An arginine, charged and able to donate several hydrogen bonds, sits among mostly nonpolar side chains at this site on the beta subunit of a ring-hydroxylating dioxygenase from Pseudomonadota. Facing it is an 82-residue helical minibinder. Every structure and binding effect described here is computed, not measured.

Target sequence: MNMSNVTERITVAQARQLIADYTYTIDDGVLSDWPTYFTEPCIYRITTRQNEEMIMPLSIMLCDNQAMLYDRVEAIEKANIFEPHYYRHVLSDSKVLEMDDESVHMETGFTCVRTMLDGRVTLFATGRYSDHIVLEKGRCLFRSRKVVLDSSKVDTLIAIPL

Starting binder sequence: DEEAEEIVEEFRKYLKLLAEWFYEEIKENPEVSPQLRFAADLNLESVYQSYLRKYGSKSGELAEKFAEVYEEVIEEFVERVQ

Predicted structure:
Amino acid sequence: MNMSNVTERITVAQARQLIADYTYTIDDGVLSDWPTYFTEPCIYRITTRQNEEMIMPLSIMLCDNQAMLYDRVEAIEKANIFEPHYYRHVLSDSKVLEMDDESVHMETGFTCVRTMLDGRVTLFATGRYSDHIVLEKGRCLFRSRKVVLDSSKVDTLIAIPL
Amino acid sequence: DEEAEEIVEEFRKYLKLLAEWFYEEIKENPEVSPQLRFAADLNLESVYQSYLRKYGSKSGELAEKFAEVYEEVIEEFVERVQ
């Protein structure tokens, strides 16, 4: 009997913690930590509900390895073209779609509010995450995260990750 | 080579649809045009790099065709948003 396999199983509690930690990192604006939540290889995509219905679904934002995630952070920080703001994500309970000893697929609804420095508060985005989460060396990481936005008409598609 | 042509046409269609989407968003949201143009540049390039990695690493001909399509789409996009 291989006892090491029993002690290294992924749990829903660990996966939920990953989602929470990621969300606070994004809301706190610590973009330098964003790529560290992903495996190599990985996929991060943003798309819309409408695009998901197309025969060839588009990704409006696509990063398909960890290096691209780091490159995006660097580009955003060097461009320095985004007005200061705060994001606040409010998440639904995560729904487990599929799970085995090593991975879990989860869906989580979200609403993101944006507050500008002048105090204006707006509903920035609503959508759903579709996540493939794995356990690596005792830590849960995203093998993939797909963000499906409910609207194709909002400025939520500015380069900053959700 | 029928397979190669299909891959190049898939790439062309993807880039053109994405560029059109960004163009429409820029037109409808002039107040965030710099941010949308920045996002368009990053995301069009990301698709190109993805195809290069998946297919261009195996075929120099595909890599050359992807570069040609990418330059065509980018030139058209830049012209339209000015």

That arginine is target R72. From binder helix 2, N43 and S46 hydrogen-bond to it, L42 lies against it, and F38 occupies a neighbouring hydrophobic patch. Binder helix 1 covers target M56, L58 and I60. Each variant is built on the running best, initially this design.

## Variant 1: W21F and S50V

In silico, W21F with S50V should raise affinity for the target. On binder helix 1, the smaller ring of F21 keeps tryptophan's contact with target I60 and adds V154. On helix 2, serine's hydrogen bond to target D64 gives way to valine packing against L62, D64 and M68. Added nonpolar contact probably helps, though either mutation could be responsible. Both are carried forward.

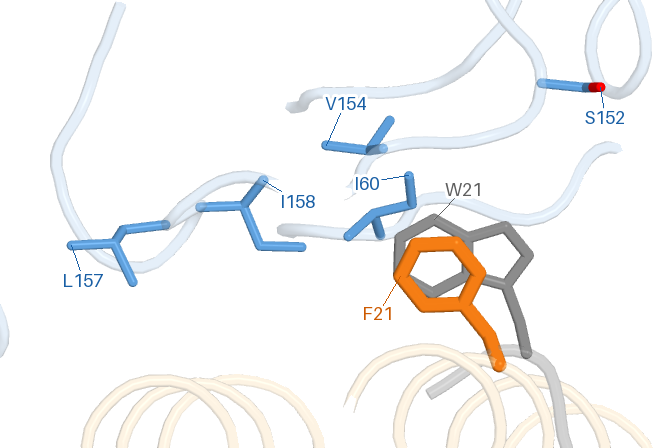
W21F, with the old side chain gray, the new one orange, and target residues including I60 and V154 blue. Dashes in these pictures mark polar contacts in a single prediction; some don't hold up in repeat predictions, and the text doesn't count them.

## Variant 2: F38V and R53L

The F38V, R53L variant's predicted grip is far looser than before. On helix 2, binder F38 spans target A75, I76, A79, I81, F82 and A159, whereas valine reaches only A79. Further along, leucine forfeits binder R53's salt bridge to target D64, and binder Q35 also loses its hydrogen bond to the backbone of target I81. Any of these losses could matter, and neither mutation is kept.

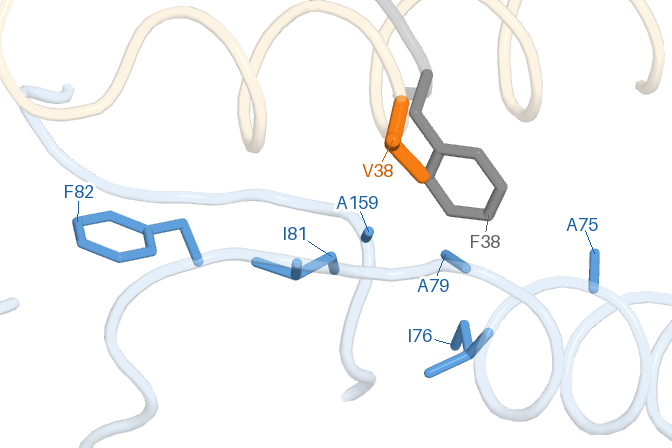
F38V beside target A75, I76, A79, I81, F82 and A159.

## Variant 3: L17M and L42F

With L17M and L42F, the modelled interaction is weakened. On helix 1, binder L17 only grazes target L58, while methionine rests against M54 and L58. Binder F42 meets target R72 and A75, just as leucine does. These contacts do not explain the decline, and the pair is dropped.

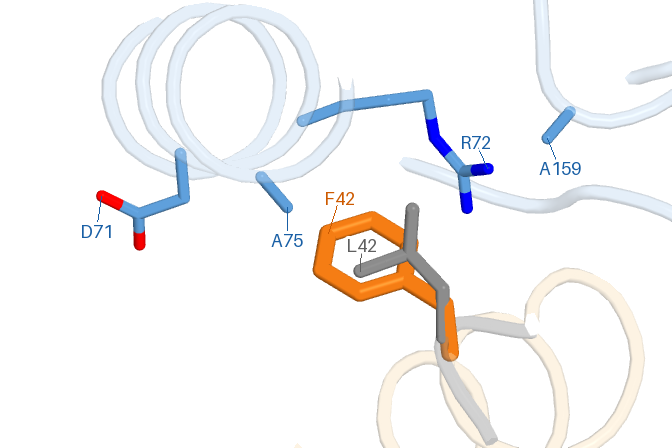
L42F beside target D71, R72, A75 and A159.

## Variant 4: E10R, F22M and F38M

Judged against the running best, the E10R, F22M, F38M variant's computed hold is far looser. Beforehand, binder E10 on helix 1 skims target M56, F22 on the same helix touches target I60 and I158, and binder F38 fills its patch. The variant cannot be placed reliably on the target, so its contacts are unknown. Losing the aromatic rings is a plausible cause, and nothing is kept.

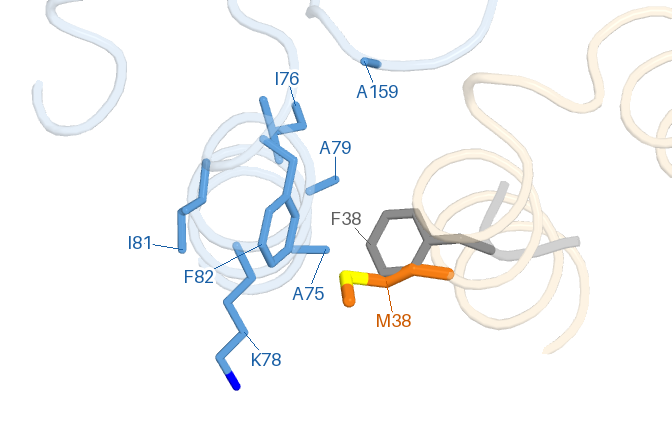
F38M with target residues including I76, A79, I81 and F82.

## Variant 5: K13I and F21Y

The K13I, F21Y variant is predicted to bind about as well as the running best. On binder helix 1, isoleucine touches target M56 as lysine does. Tyrosine keeps target I60 but exchanges contact with V154 for a hydrogen bond to the S152 backbone, possibly an even trade. The running best stands.

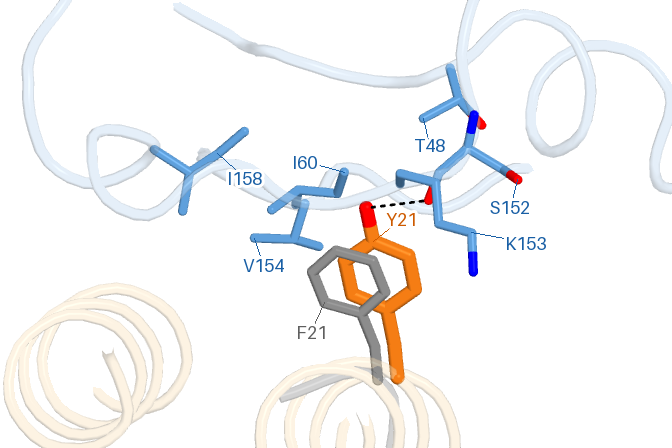
F21Y with target residues including I60, S152 and V154.

## Variant 6: E10W and F38M

The modelled grip of the E10W, F38M variant loosens. Binder W10 settles against target M56, which glutamate hardly reaches, but binder M38 retains only I76 and F82 of the target patch. A flexible methionine probably covers this surface less well than a broad ring, although the mutation is never tested alone. Both are discarded.

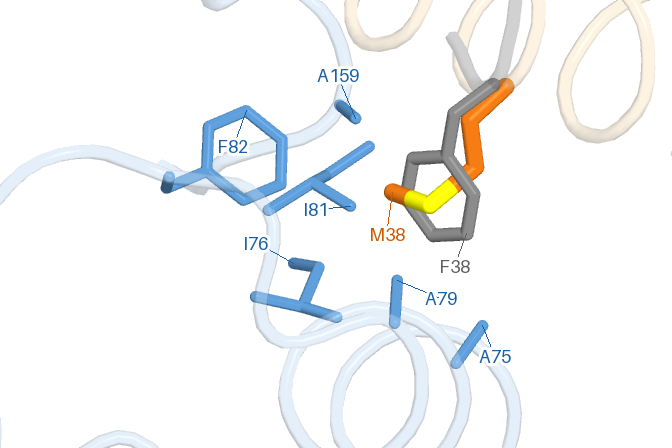
F38M beside target A75, I76, A79, I81, F82 and A159.

## Variant 7: E28R, V32N and R53H

In silico, E28R, V32N and R53H together should raise affinity. On helix 1, binder R28 lies against target K153, where glutamate has no lasting contact. Binder loop position 32 stays unengaged. Histidine replaces arginine's salt bridge to target D64 with hydrogen bonds to D64 and N65, and binder Q49 gains contact with target M68. The gain may come from position 28, 53 or both, and all three mutations join the running best.

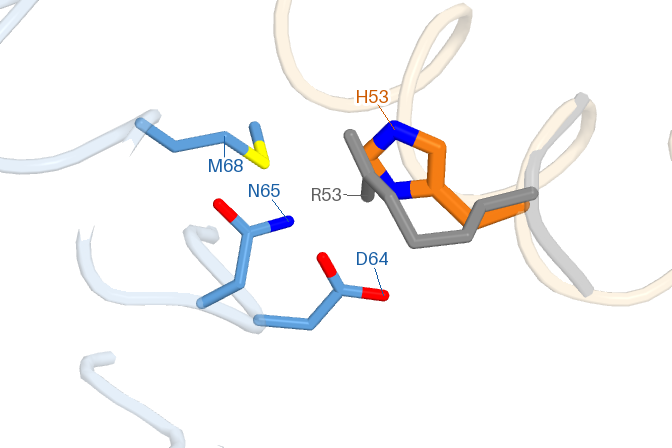
R53H beside target D64, N65 and M68.

## Variant 8: Y14E, Q49R and Q82N

With Y14E, Q49R and Q82N, the predicted grip is no tighter or looser than before. On helix 1, binder Y14 touches target L58 and hydrogen-bonds to the S59 backbone; glutamate touches P57 instead and still bonds to S59. On helix 2, binder R49 keeps target M68 and adds a salt bridge to D71. The binder's terminal residue 82 remains unengaged. None is adopted.

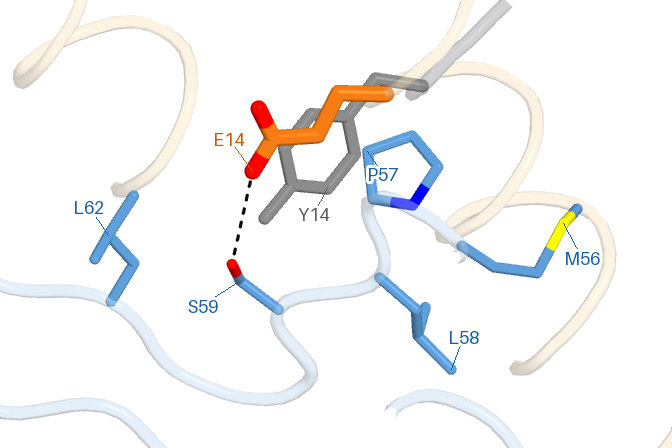
Y14E with target residues including P57, L58 and S59.

## Variant 9: K13E, N43D and V50S

In the K13E, N43D, V50S variant, the computed interaction is greatly weakened. In the running best, binder K13 has no stable contact, N43 hydrogen-bonds to target R72 and the I60 backbone, and binder V50 meets target L62, D64 and M68. No trustworthy bound arrangement emerges for the variant. Aspartate lacks asparagine's hydrogen-bond donor and serine gives up valine's nonpolar surface, so both are suspects. The running best is unchanged.

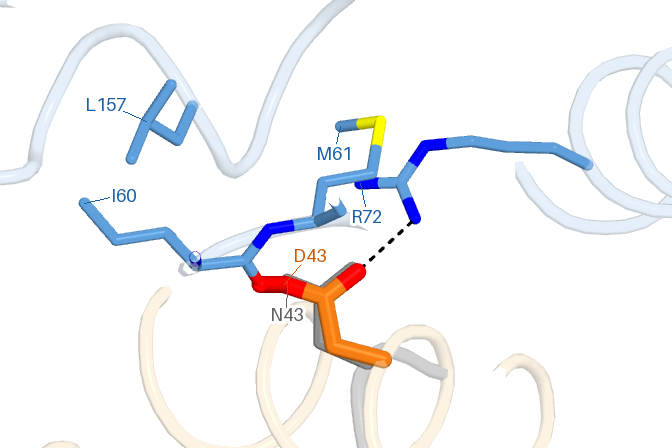
N43D beside target I60, M61, R72 and L157.

## Variant 10: F21L and S46P

Against the running best, the F21L, S46P variant's predicted hold is looser. Binder position 21 shifts from target I60 to V154. Proline touches target M68 but loses serine's hydrogen bond to R72, which gains one to the backbone of binder L42. Proline may also strain helix 2. Neither mutation is retained.

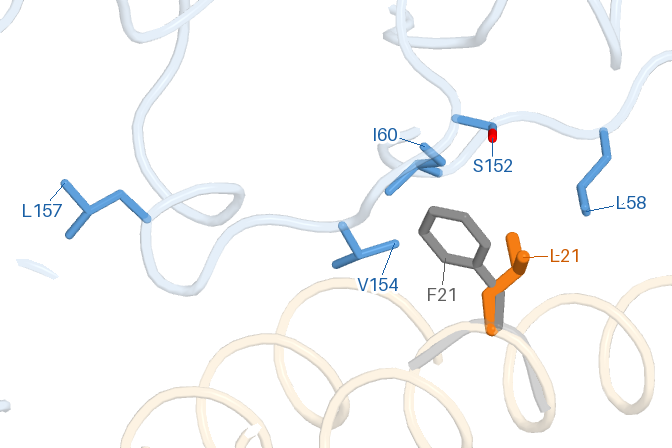
F21L with target residues including I60 and V154.

## Variant 11: L42N and H53F

The L42N, H53F variant is expected to bind far worse. Binder N42 only brushes target R72 and A75, where leucine fits closely. Phenylalanine cannot make histidine's hydrogen bonds to target D64 and N65, and binder Q49 loses target M68. Each swap seems to remove the chemistry its surroundings favor, and both are dropped.

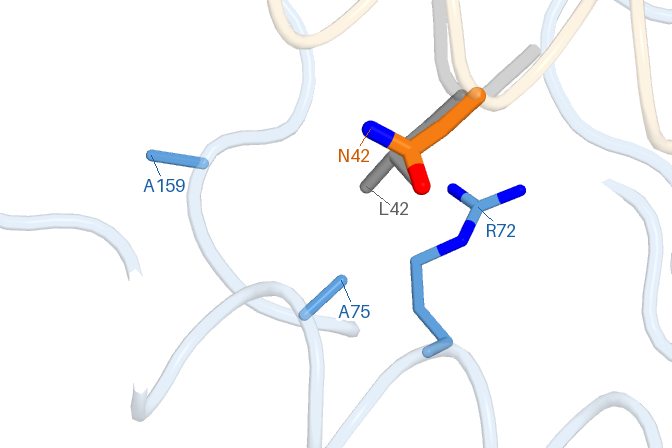
L42N beside target R72, A75 and A159.

## Variant 12: A39M and L42D

With A39M and L42D, the modelled grip loosens sharply. On helix 2, methionine adds target T156 to alanine's contacts with I158 and A159. Aspartate trades leucine's packing for a salt bridge to target R72. Meanwhile, binder S46 loses its bond to that arginine, and binder F22 and F38 lose target I60 and A159, respectively. The new contacts probably cannot repay this disruption, and neither mutation is kept.

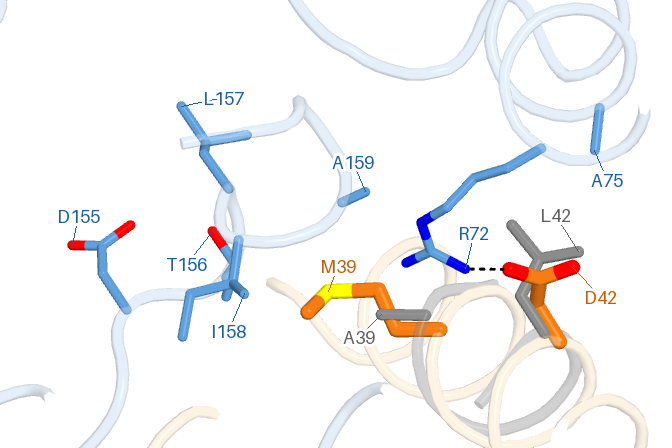
A39M and L42D with target residues including R72, T156, I158 and A159.

## Variant 13: Y14E, E25N and P34K

In silico, Y14E, E25N and P34K should leave affinity about the same. Binder E14 again exchanges target L58 for P57 while bonding to S59. Marginal contacts become closer: N25 on binder helix 1 hydrogen-bonds to the backbone of target V154, and K34 on binder helix 2 leans on target I81. Binder F22 loses target I60, perhaps offsetting these gains. The running best stays.

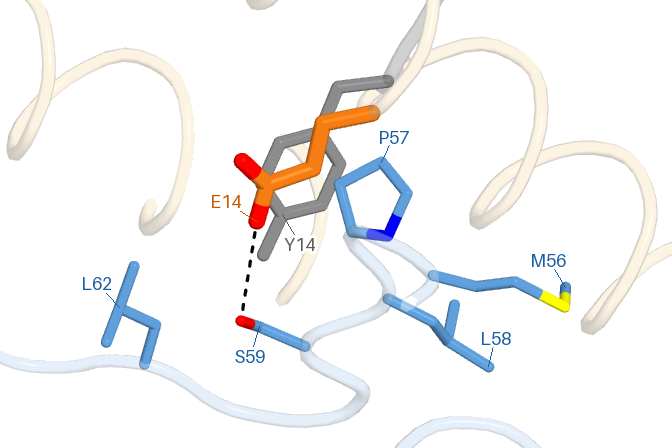
Y14E beside target M56, P57, L58, S59 and L62.

## Variant 14: A40G, Q49R and V78R

The A40G, Q49R, V78R variant's computed grip is essentially as before. Binder positions 40 on helix 2 and 78 on helix 3 have no persistent target contact either way. Binder R49 again keeps target M68 and pairs with D71, a bridge that may barely repay the cost of shedding water. Nothing is carried forward.

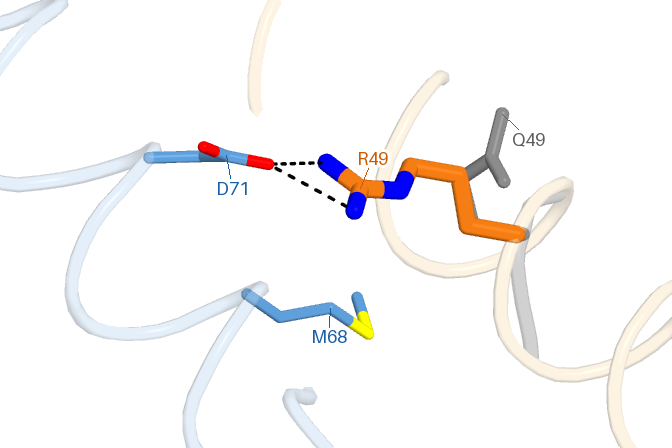
Q49R beside target M68 and D71.

## Variant 15: L18V, P34G and A39M

With L18V, P34G and A39M, the predicted interaction is greatly weakened. On binder helix 1, valine loses leucine's contact with target I60 and only skims S59. Glycine gives up proline's faint touch on target I81, and methionine exchanges target I158 for F82. As in variant 12, binder F22 and F38 lose target I60 and A159, suggesting that bulk at position 39 displaces them. All three are discarded.

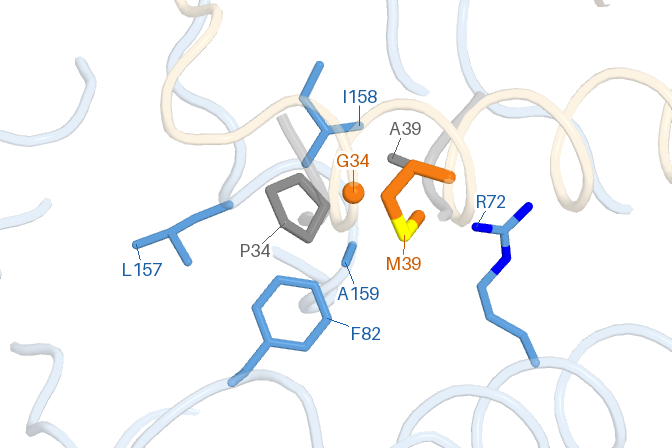
A39M and P34G with target residues including F82, I158 and A159.

## The final design

The best design overall is variant 7, carrying W21F, E28R, V32N, S50V and R53H. It is predicted to bind far better than the start, with a confidently modelled interface.

Final binder sequence: DEEAEEIVEEFRKYLKLLAEFFYEEIKRNPENSPQLRFAADLNLESVYQVYLHKYGSKSGELAEKFAEVYEEVIEEFVERVQ

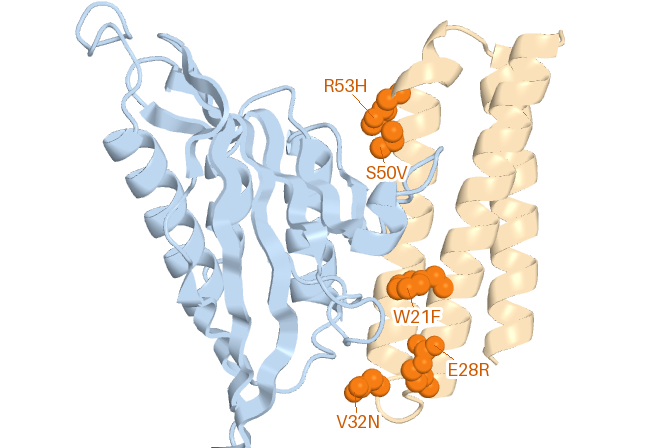
The final complex, with the target pale blue, the binder pale orange, and side chains that differ from the start as orange spheres.

Because the mutations come in groups, preferences at single positions are inferences. On binder helix 2, the predictions favor phenylalanine at 38 for the hydrophobic patch, a small alanine at 39, and leucine at 42 alongside target R72, with binder N43 and S46 hydrogen-bonding to that arginine. They also favor valine at 50 against target L62 and M68, and histidine at 53 bonding to target D64 and N65. On binder helix 1, they favor L18 and aromatic rings at 21 and 22 around target I60.

Binder positions 14 and 49 appear tolerant, and added salt bridges bring no evident gain. The predictions argue against shrinking binder position 38, enlarging 39, making 42 polar or 53 nonpolar, and placing aspartate at 43 or proline at 46.